Researcher: A binder for this site on Clostridium ribulose-phosphate 3-epimerase faces a mixed surface, where aromatic and aliphatic side chains lie among charged groups and exposed loop backbone. It has to cover the greasy parts without leaving polar groups buried and unpaired. The candidate is a 63-residue minibinder with two helices.

The target sequence is: MEAIISPSLLSANVCNYSEDFRIFNEKDIKVIHIDIMDGHYVPNISIGLGQLAALRKLTTAEFDVHLMVTNPDEYVEALVEAGANSITIHSEVATHLYKSIHYLKSFGIKAGVALNPATPINCLEYVYPLLDRVLIMSVEPGFGGQSFVPFALDKISQLNEIKAENNYEFTIQVDGGINLYNVEDVIKAGARDIVIGSSLFNEGLAKNIDLFNQKIININNTP

The starting binder is: MNEYERELKELRAQQIAVVRRQIAGEDNPETRRELARLIAEFRRVQREHKRAFRAAQRAEARR

Co-folded model of the target and the binder:
Amino acid sequence: MEAIISPSLLSANVCNYSEDFRIFNEKDIKVIHIDIMDGHYVPNISIGLGQLAALRKLTTAEFDVHLMVTNPDEYVEALVEAGANSITIHSEVATHLYKSIHYLKSFGIKAGVALNPATPINCLEYVYPLLDRVLIMSVEPGFGGQSFVPFALDKISQLNEIKAENNYEFTIQVDGGINLYNVEDVIKAGARDIVIGSSLFNEGLAKNIDLFNQKIININNTP
Amino acid sequence: MNEYERELKELRAQQIAVVRRQIAGEDNPETRRELARLIAEFRRVQREHKRAFRAAQRAEARR
């Protein structure tokens, strides 16, 4: 599978989403990463369900929802109705993780699980075959602009070995502190869905998409 | 709202209704088949919508 970039809407221009989405469509962005925050699991509040439904009309790209709430099952139905194509819940708040994954899958959407920096991957041992996505947080959830946590590479590598050894189909996603200098490291470790925030949006979104895409092309051409 | 968007919205509403029936105690082969059909139809319409969206973009870019 070729690596892709997934723009993090958290870093988008909240005063002009329509321009950012025009650029995403022009650049053929496949997946848009959308952070939903409740102010309880993380000390931040992001976009509402009505905003998500309005943004759904601007693109046919996948809406990859990263659900950072204390009670994730309660939001699933509304997110599906608003146009989510994938929902990722945090293992740290999913007290009935197996049931929650099956609930997600019942809607025919992608089911994902996210792990905070301190959470070891072994909590996923019995659910890997059910997952479409595993999100490795390389920063604490809730805010952009944080620095990449280096031990996240070890988690990505371990997860990639488990995936290969068992022929699992989940995509390894990474989110937090990704830039042109470290994107190669996460891809070589096994990440294939690269969430990028400030490094993508700062100083020219269209230009930065081209730079990251070229970097990925160069990595794919290197043995 | 175009015809694809309206159809996708309707299919989601039907999916949600079937899932609610399953939670209420109707998780059986009939509701599983109905849900599978709705999911498959949603994916078919979604592919058609994506093709139409791309075609409209190409047409606009040529202007």

Modeller: Every structure and every change in binding here is computed, not measured. At the start, binder I16, V19 and I39 gather around target F107, while binder R20 forms a salt bridge with target E77. Farther along the second helix, binder F53 rests against target N25, L58, T59 and T60.

Researcher: Do E5->R, I39->T and F53->M together tend to improve or spoil binding?

Modeller: They are predicted to spoil it badly, and no reliable bound arrangement emerges. Binder E5 only grazes target K57, but I39 lies against target F107 and G108, and F53 covers the patch around target T60. Threonine is smaller and more polar than isoleucine, and methionine lacks a flat ring, so both ends of the interface may loosen. The starting binder remains the working design.

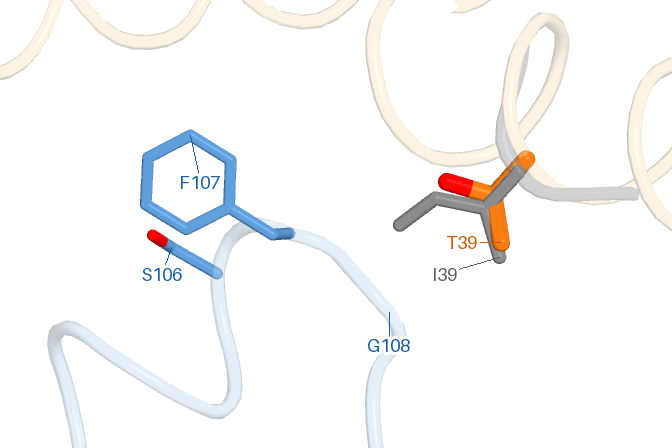
I39->T near target S106, F107 and G108, overlaid on the earlier pose, with the old side chain gray, the new one orange and target residues blue. Dashes in these pictures mark polar contacts in a single prediction; the discussion ignores those that don't recur across predictions.

Researcher: What do I16->M, R20->H and K50->H do to affinity?

Modeller: They lower predicted affinity sharply, leaving no dependable pose. Binder I16 sits against target E77, E81 and F107, and K50 against target T60. Histidine is shorter than arginine and mostly neutral, so it is unlikely to preserve the salt bridge from R20 to target E77, though any of the changes could contribute. None is kept.

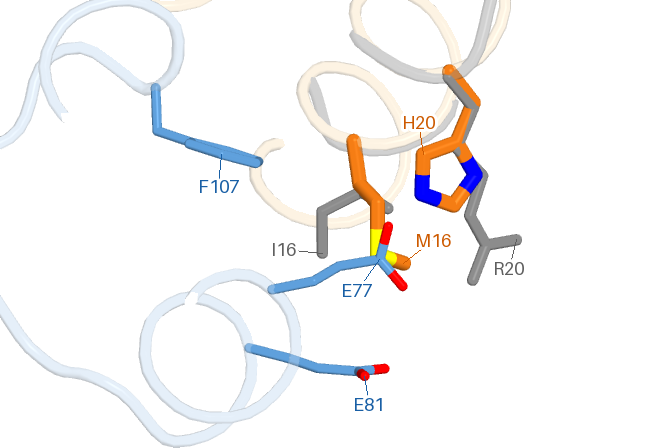
I16->M and R20->H overlaid on the earlier pose, beside target E77, E81 and F107.

Researcher: Say whether E5->D, K50->M and F53->N hurt or help.

Modeller: They hurt severely in the prediction, which cannot place the binder with confidence. Binder K50 and F53 both touch target T60, and a small polar asparagine would leave much of the ring's footprint uncovered. That seems a likelier cause than shortening the peripheral E5. The working design stands.

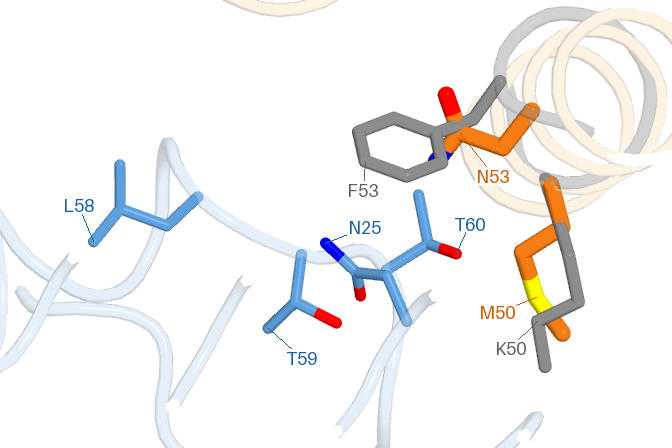
F53->N and K50->M overlaid on the earlier pose, with target N25, L58, T59 and T60.

Researcher: Is binding gained or reduced with R12->Y, R43->S, F53->S and Q57->R?

Modeller: Predicted binding is greatly reduced, with no credible complex. Binder R12, R43 and Q57 hydrogen-bond to the backbone of target F107, G108 and N25, respectively, and R12 also leans on target V80. Such bonds depend on reach and direction. These changes disturb them all while removing the F53 ring, so the blame cannot be divided, and the set is dropped.

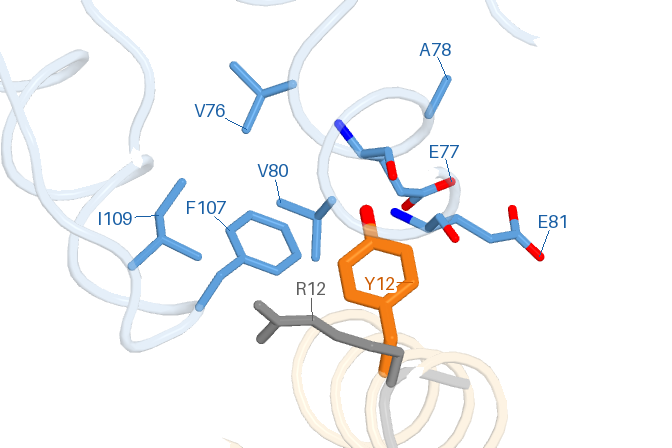
R12->Y overlaid on the earlier pose, near target V80, E81 and F107.

Researcher: Would Q46->E, E48->A and R54->K tend to improve binding or spoil it?

Modeller: They are predicted to improve it. Binder Q46 hardly reaches target N85, whereas E46 hydrogen-bonds to it. Binder R54 sits near the like-charged target K30; K54 still does, but adds a salt bridge to target D28. Binder position 48 has no lasting contact either way, and I23 slips off target Y103. The new polar pairings plausibly explain the gain, and this becomes the working design.

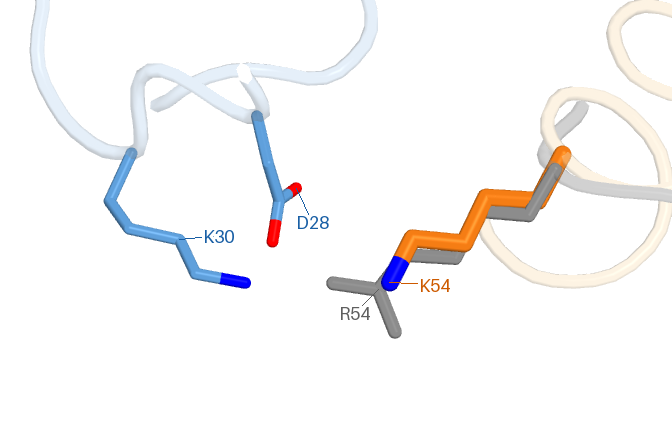
R54->K beside target D28 and K30.

Researcher: How does affinity respond to E5->F and E46->V?

Modeller: Computed affinity falls steeply, and the binder has no well-defined placement. Valine cannot make the hydrogen bond from binder E46 to target N85, and phenylalanine puts a large greasy ring at the rim, near target K57. The starting binder docks without that bond, so its loss alone may not explain the collapse. Neither change is kept.

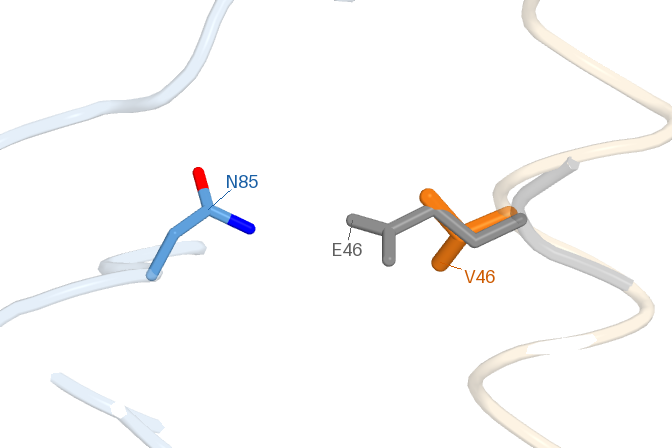
E46->V overlaid on the earlier pose, next to target N85.

Researcher: Do R12->Q, L35->A, R43->M and K50->R hurt or help?

Modeller: They are expected to hurt greatly, with no trustworthy pose. Methionine cannot replace the side-chain hydrogen bond from binder R43 to the backbone of target G108. Glutamine has less reach than R12 toward target V80 and F107, and alanine less than L35 toward target S106. These losses may add up even if arginine can take over from K50 at target T60. The working design stays.

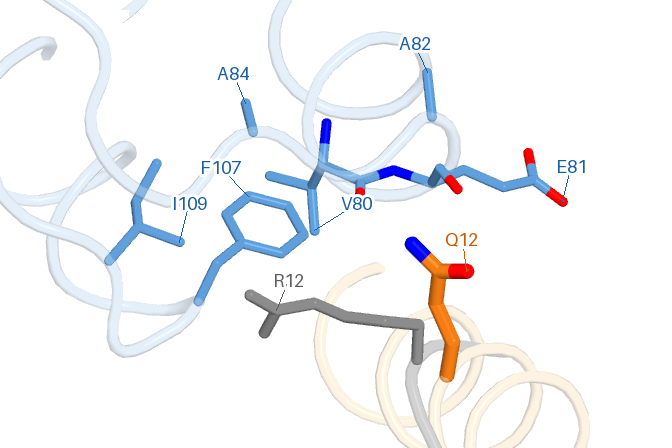
R12->Q overlaid on the earlier pose, near target V80, E81 and F107.

Researcher: With I16->N, I39->Y, F53->S and Q57->S, is binding gained or reduced?

Modeller: It is heavily reduced in the prediction, and no convincing complex forms. Asparagine puts a polar group where binder I16 meets target E77 and E81, and tyrosine may crowd target F107 and G108, where I39 fits. The serines probably fall short of target N25, which both F53 and Q57 touch. The set is discarded.

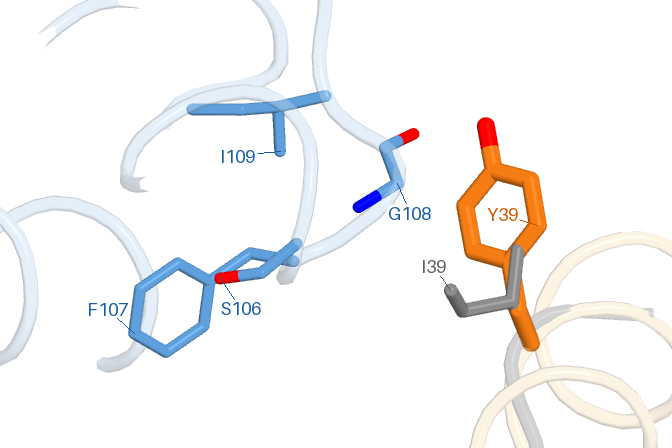
I39->Y overlaid on the earlier pose, against target S106 through I109.

Researcher: Do Q15->I and E41->R tend to spoil binding or improve it?

Modeller: The prediction is that they improve it. Binder Q15 only skims target F107, while I15 settles against it, as suits a nonpolar side chain beside an aromatic ring. Binder position 41 makes no stable contact before or after. Meanwhile binder R12 gives up target V80 and its bond to the F107 backbone, moving against E81 and G83 and near the like-charged R56, and binder L35 eases off target S106. Better coverage of F107 is the likely benefit, though it is not isolated. Both changes join the working design.

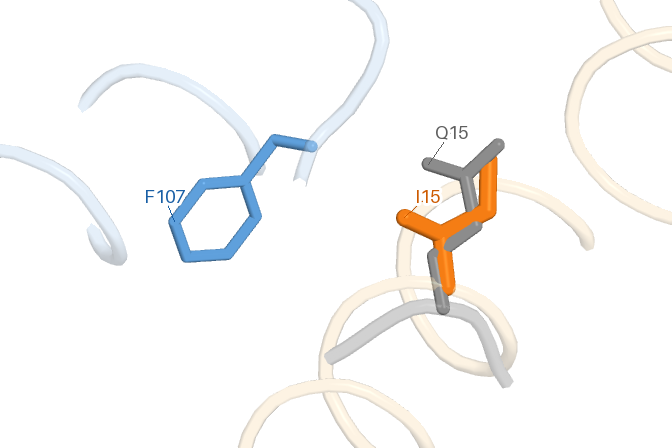
Q15->I beside target F107.

Researcher: What happens to affinity with E5->Q and I16->K?

Modeller: Predicted affinity drops a long way, with no reliable docking. Binder E5 is marginal at target K57, but I16 now nestles among target E77, V80, E81 and F107. Lysine might look suited to those glutamates, yet it would probably bury a charge against the valine and phenylalanine. The pair is not carried forward.

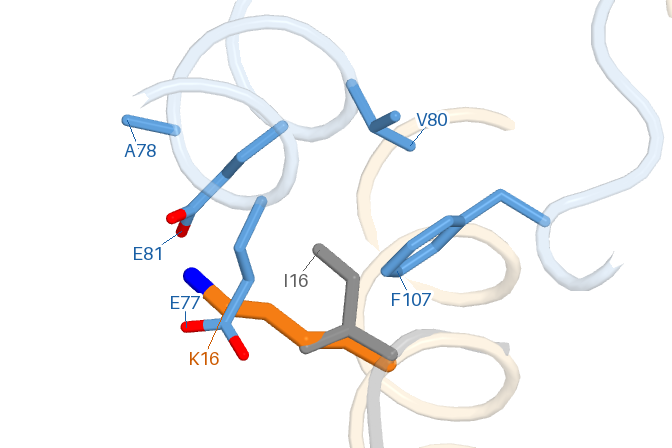
I16->K overlaid on the earlier pose, among target E77, V80, E81 and F107.

Researcher: Say whether K9->E, E30->A and A40->R help or hurt.

Modeller: Neither; predicted binding is about the same. None of these binder positions holds a lasting target contact beforehand, and afterward E9 merely brushes target K57. Opposite charges in such slight contact seem to offer little. The working design is unchanged.

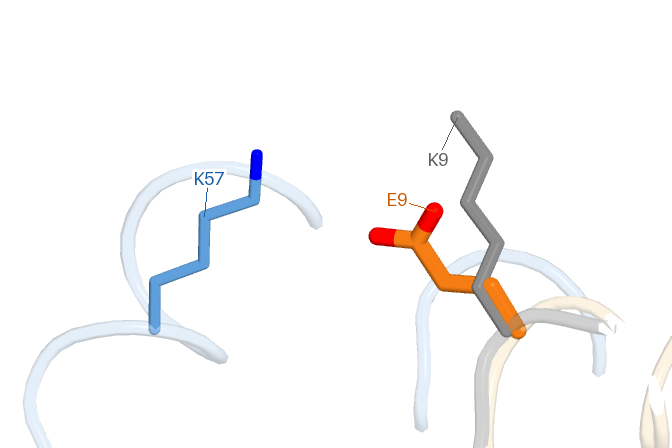
K9->E near target K57.

Researcher: Is binding gained or reduced by I16->L, K50->N and F53->Y?

Modeller: It is predicted to be much reduced, and the pose becomes uncertain. Leucine branches differently from binder I16 beside target V80 and F107, tyrosine adds a hydroxyl where F53 meets the loop at target T59 and T60, and asparagine shortens K50 at T60. Shape may matter as much as chemical class, but the culprit is unresolved. Nothing is kept.

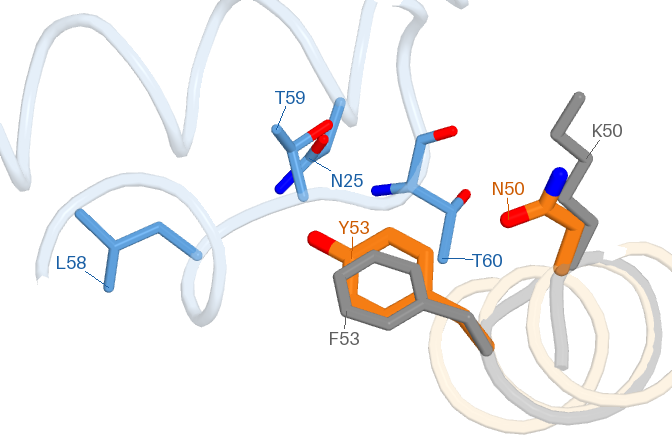
F53->Y and K50->N overlaid on the earlier pose, with target N25, L58, T59 and T60.

Researcher: Do E3->P, E5->Q, I23->M and L35->R tend to improve or spoil binding?

Modeller: They improve it, as modelled. Binder Q5 hydrogen-bonds to the backbone of target K57, which E5 scarcely touches, and binder M1 now rests on that lysine. The long R35 lies against target S106, where L35 has become marginal. M23 covers target Y103, as I23 does again by this stage, and binder position 3 stays clear of the target. Firmer edges probably explain the gain, and all four enter the working design. Since E5->Q is tolerated here, I16->K looks the likelier cause of their earlier joint loss.

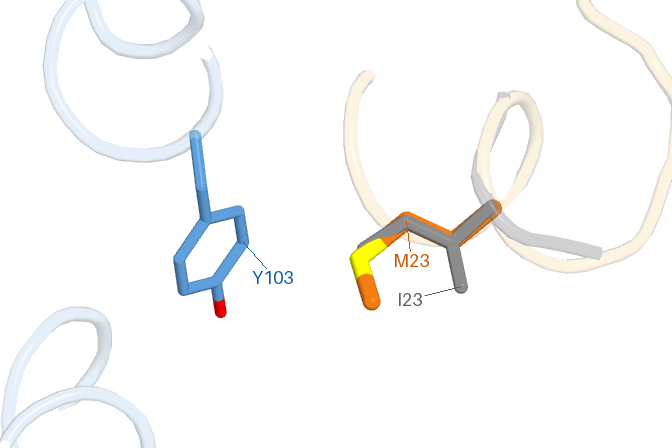
I23->M beside target Y103.

Researcher: What do R20->I, F53->R and K54->N do to affinity?

Modeller: They lower computed affinity drastically, leaving no dependable complex. Neutral replacements cannot maintain the salt bridges from binder R20 to target E77 or from K54 to target D28. Arginine also substitutes a flexible, charged chain for the F53 ring at target N25, T59 and T60. Any of these could be costly, and the working design stands.

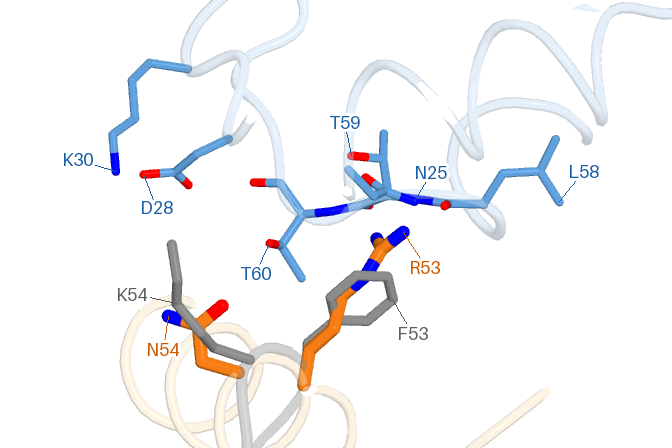
F53->R and K54->N overlaid on the earlier pose, near target N25, D28, K30 and T60.

Researcher: Do Q5->L, M23->I, I39->M and E46->D hurt or help?

Modeller: They hurt predicted binding, though the binder still docks. Binder L5 touches target K57 without the hydrogen bond, and M1 loses its contact there. D46, shorter than glutamate, no longer holds target N85. M39 keeps target G108 but leaves F107, and binder R43 loses its bond to G108, while I23 still meets target Y103. Several small losses seem to accumulate, so the set is dropped.

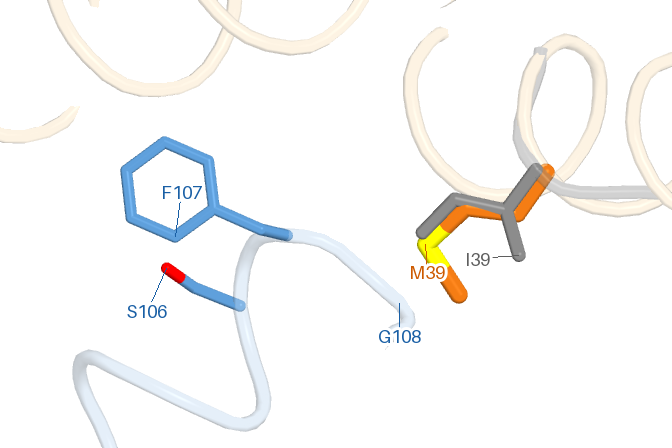
I39->M beside target S106, F107 and G108.

Researcher: Is binding gained or reduced with I15->R, I39->S and K50->N?

Modeller: It is greatly reduced in the prediction. Binder R15 still lies on target F107, and N50 stays on target T60 and adds a hydrogen bond to it. But S39 loses steady contact with target F107 and G108, and binder R43 again loses its bond to G108. This suggests that isoleucine both fills that spot and steadies its neighbour, although the charge at position 15 may also cost something. None is kept.

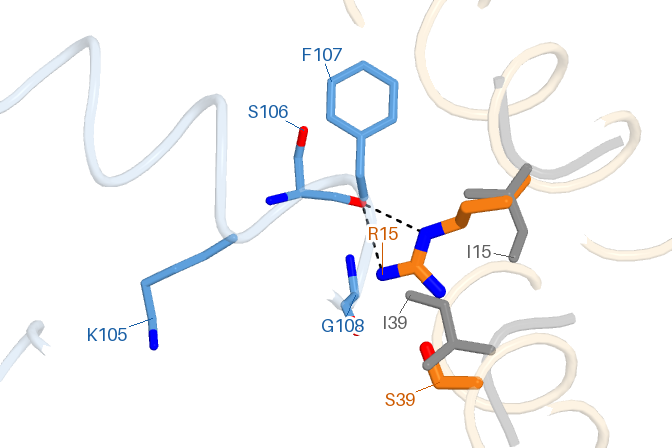
I15->R and I39->S near target K105 through G108.

Researcher: Would V19->E, R20->N and R35->H tend to improve or spoil binding?

Modeller: They are predicted to spoil it severely, with no credible pose. Glutamate brings a charge to where binder V19 covers target S106 and F107. Asparagine cannot keep the R20 salt bridge to target E77, and histidine has less reach than R35 toward target S106. The working design is retained.

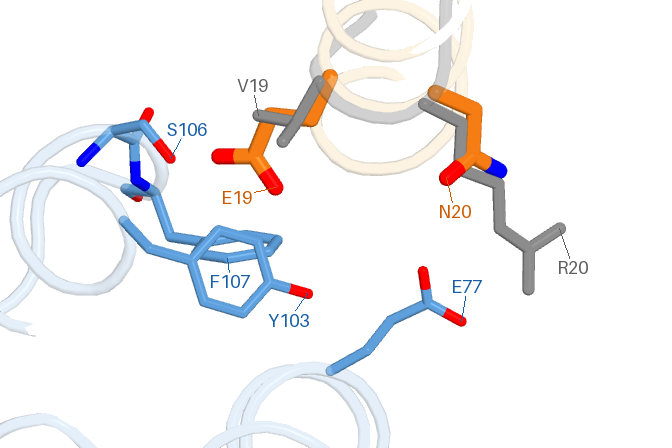
V19->E and R20->N overlaid on the earlier pose, with target E77, Y103, S106 and F107.

Researcher: Which design is best overall?

Modeller: The one combining E3->P, E5->Q, Q15->I, I23->M, L35->R, E41->R, Q46->E, E48->A and R54->K. It is predicted to bind far better than the start, with a confidently modelled interface.

Its sequence is: MNPYQRELKELRAQIIAVVRRQMAGEDNPETRRERARLIARFRRVERAHKRAFKAAQRAEARR

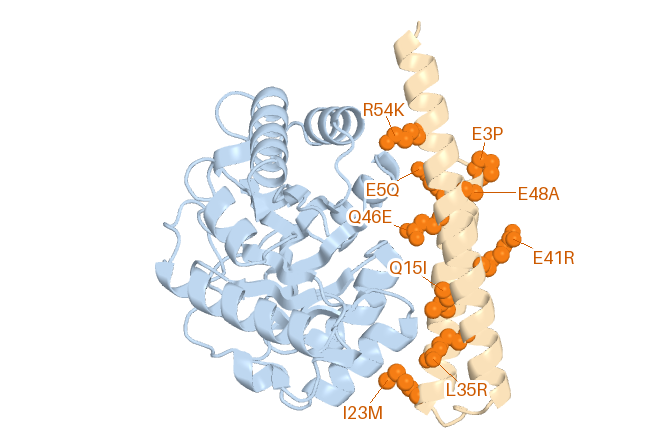
The whole final complex, with the target pale blue, the binder pale orange and side chains that differ from the start as orange spheres.

Researcher: What does this target want from a binder?

Modeller: The predictions favor compact nonpolar side chains around target F107, supplied by binder I15, I16, V19 and I39, with M23 on target Y103 and a phenylalanine at binder position 53 against target N25, T59 and T60. Around these, they favor positive charges that reach the target's acids, binder R20 to E77 and K54 to D28. They also favor polar side chains long enough to hydrogen-bond: binder E46 to target N85, and binder Q5, R43 and Q57 to the backbone of target K57, G108 and N25.

They disfavor shrinking or charging the nonpolar cluster, and removing those polar partners. Every design that replaces binder I16, R20, I39 or F53 fares worse, even with similar side chains. Because the changes always come in groups, the case for any single residue remains an inference.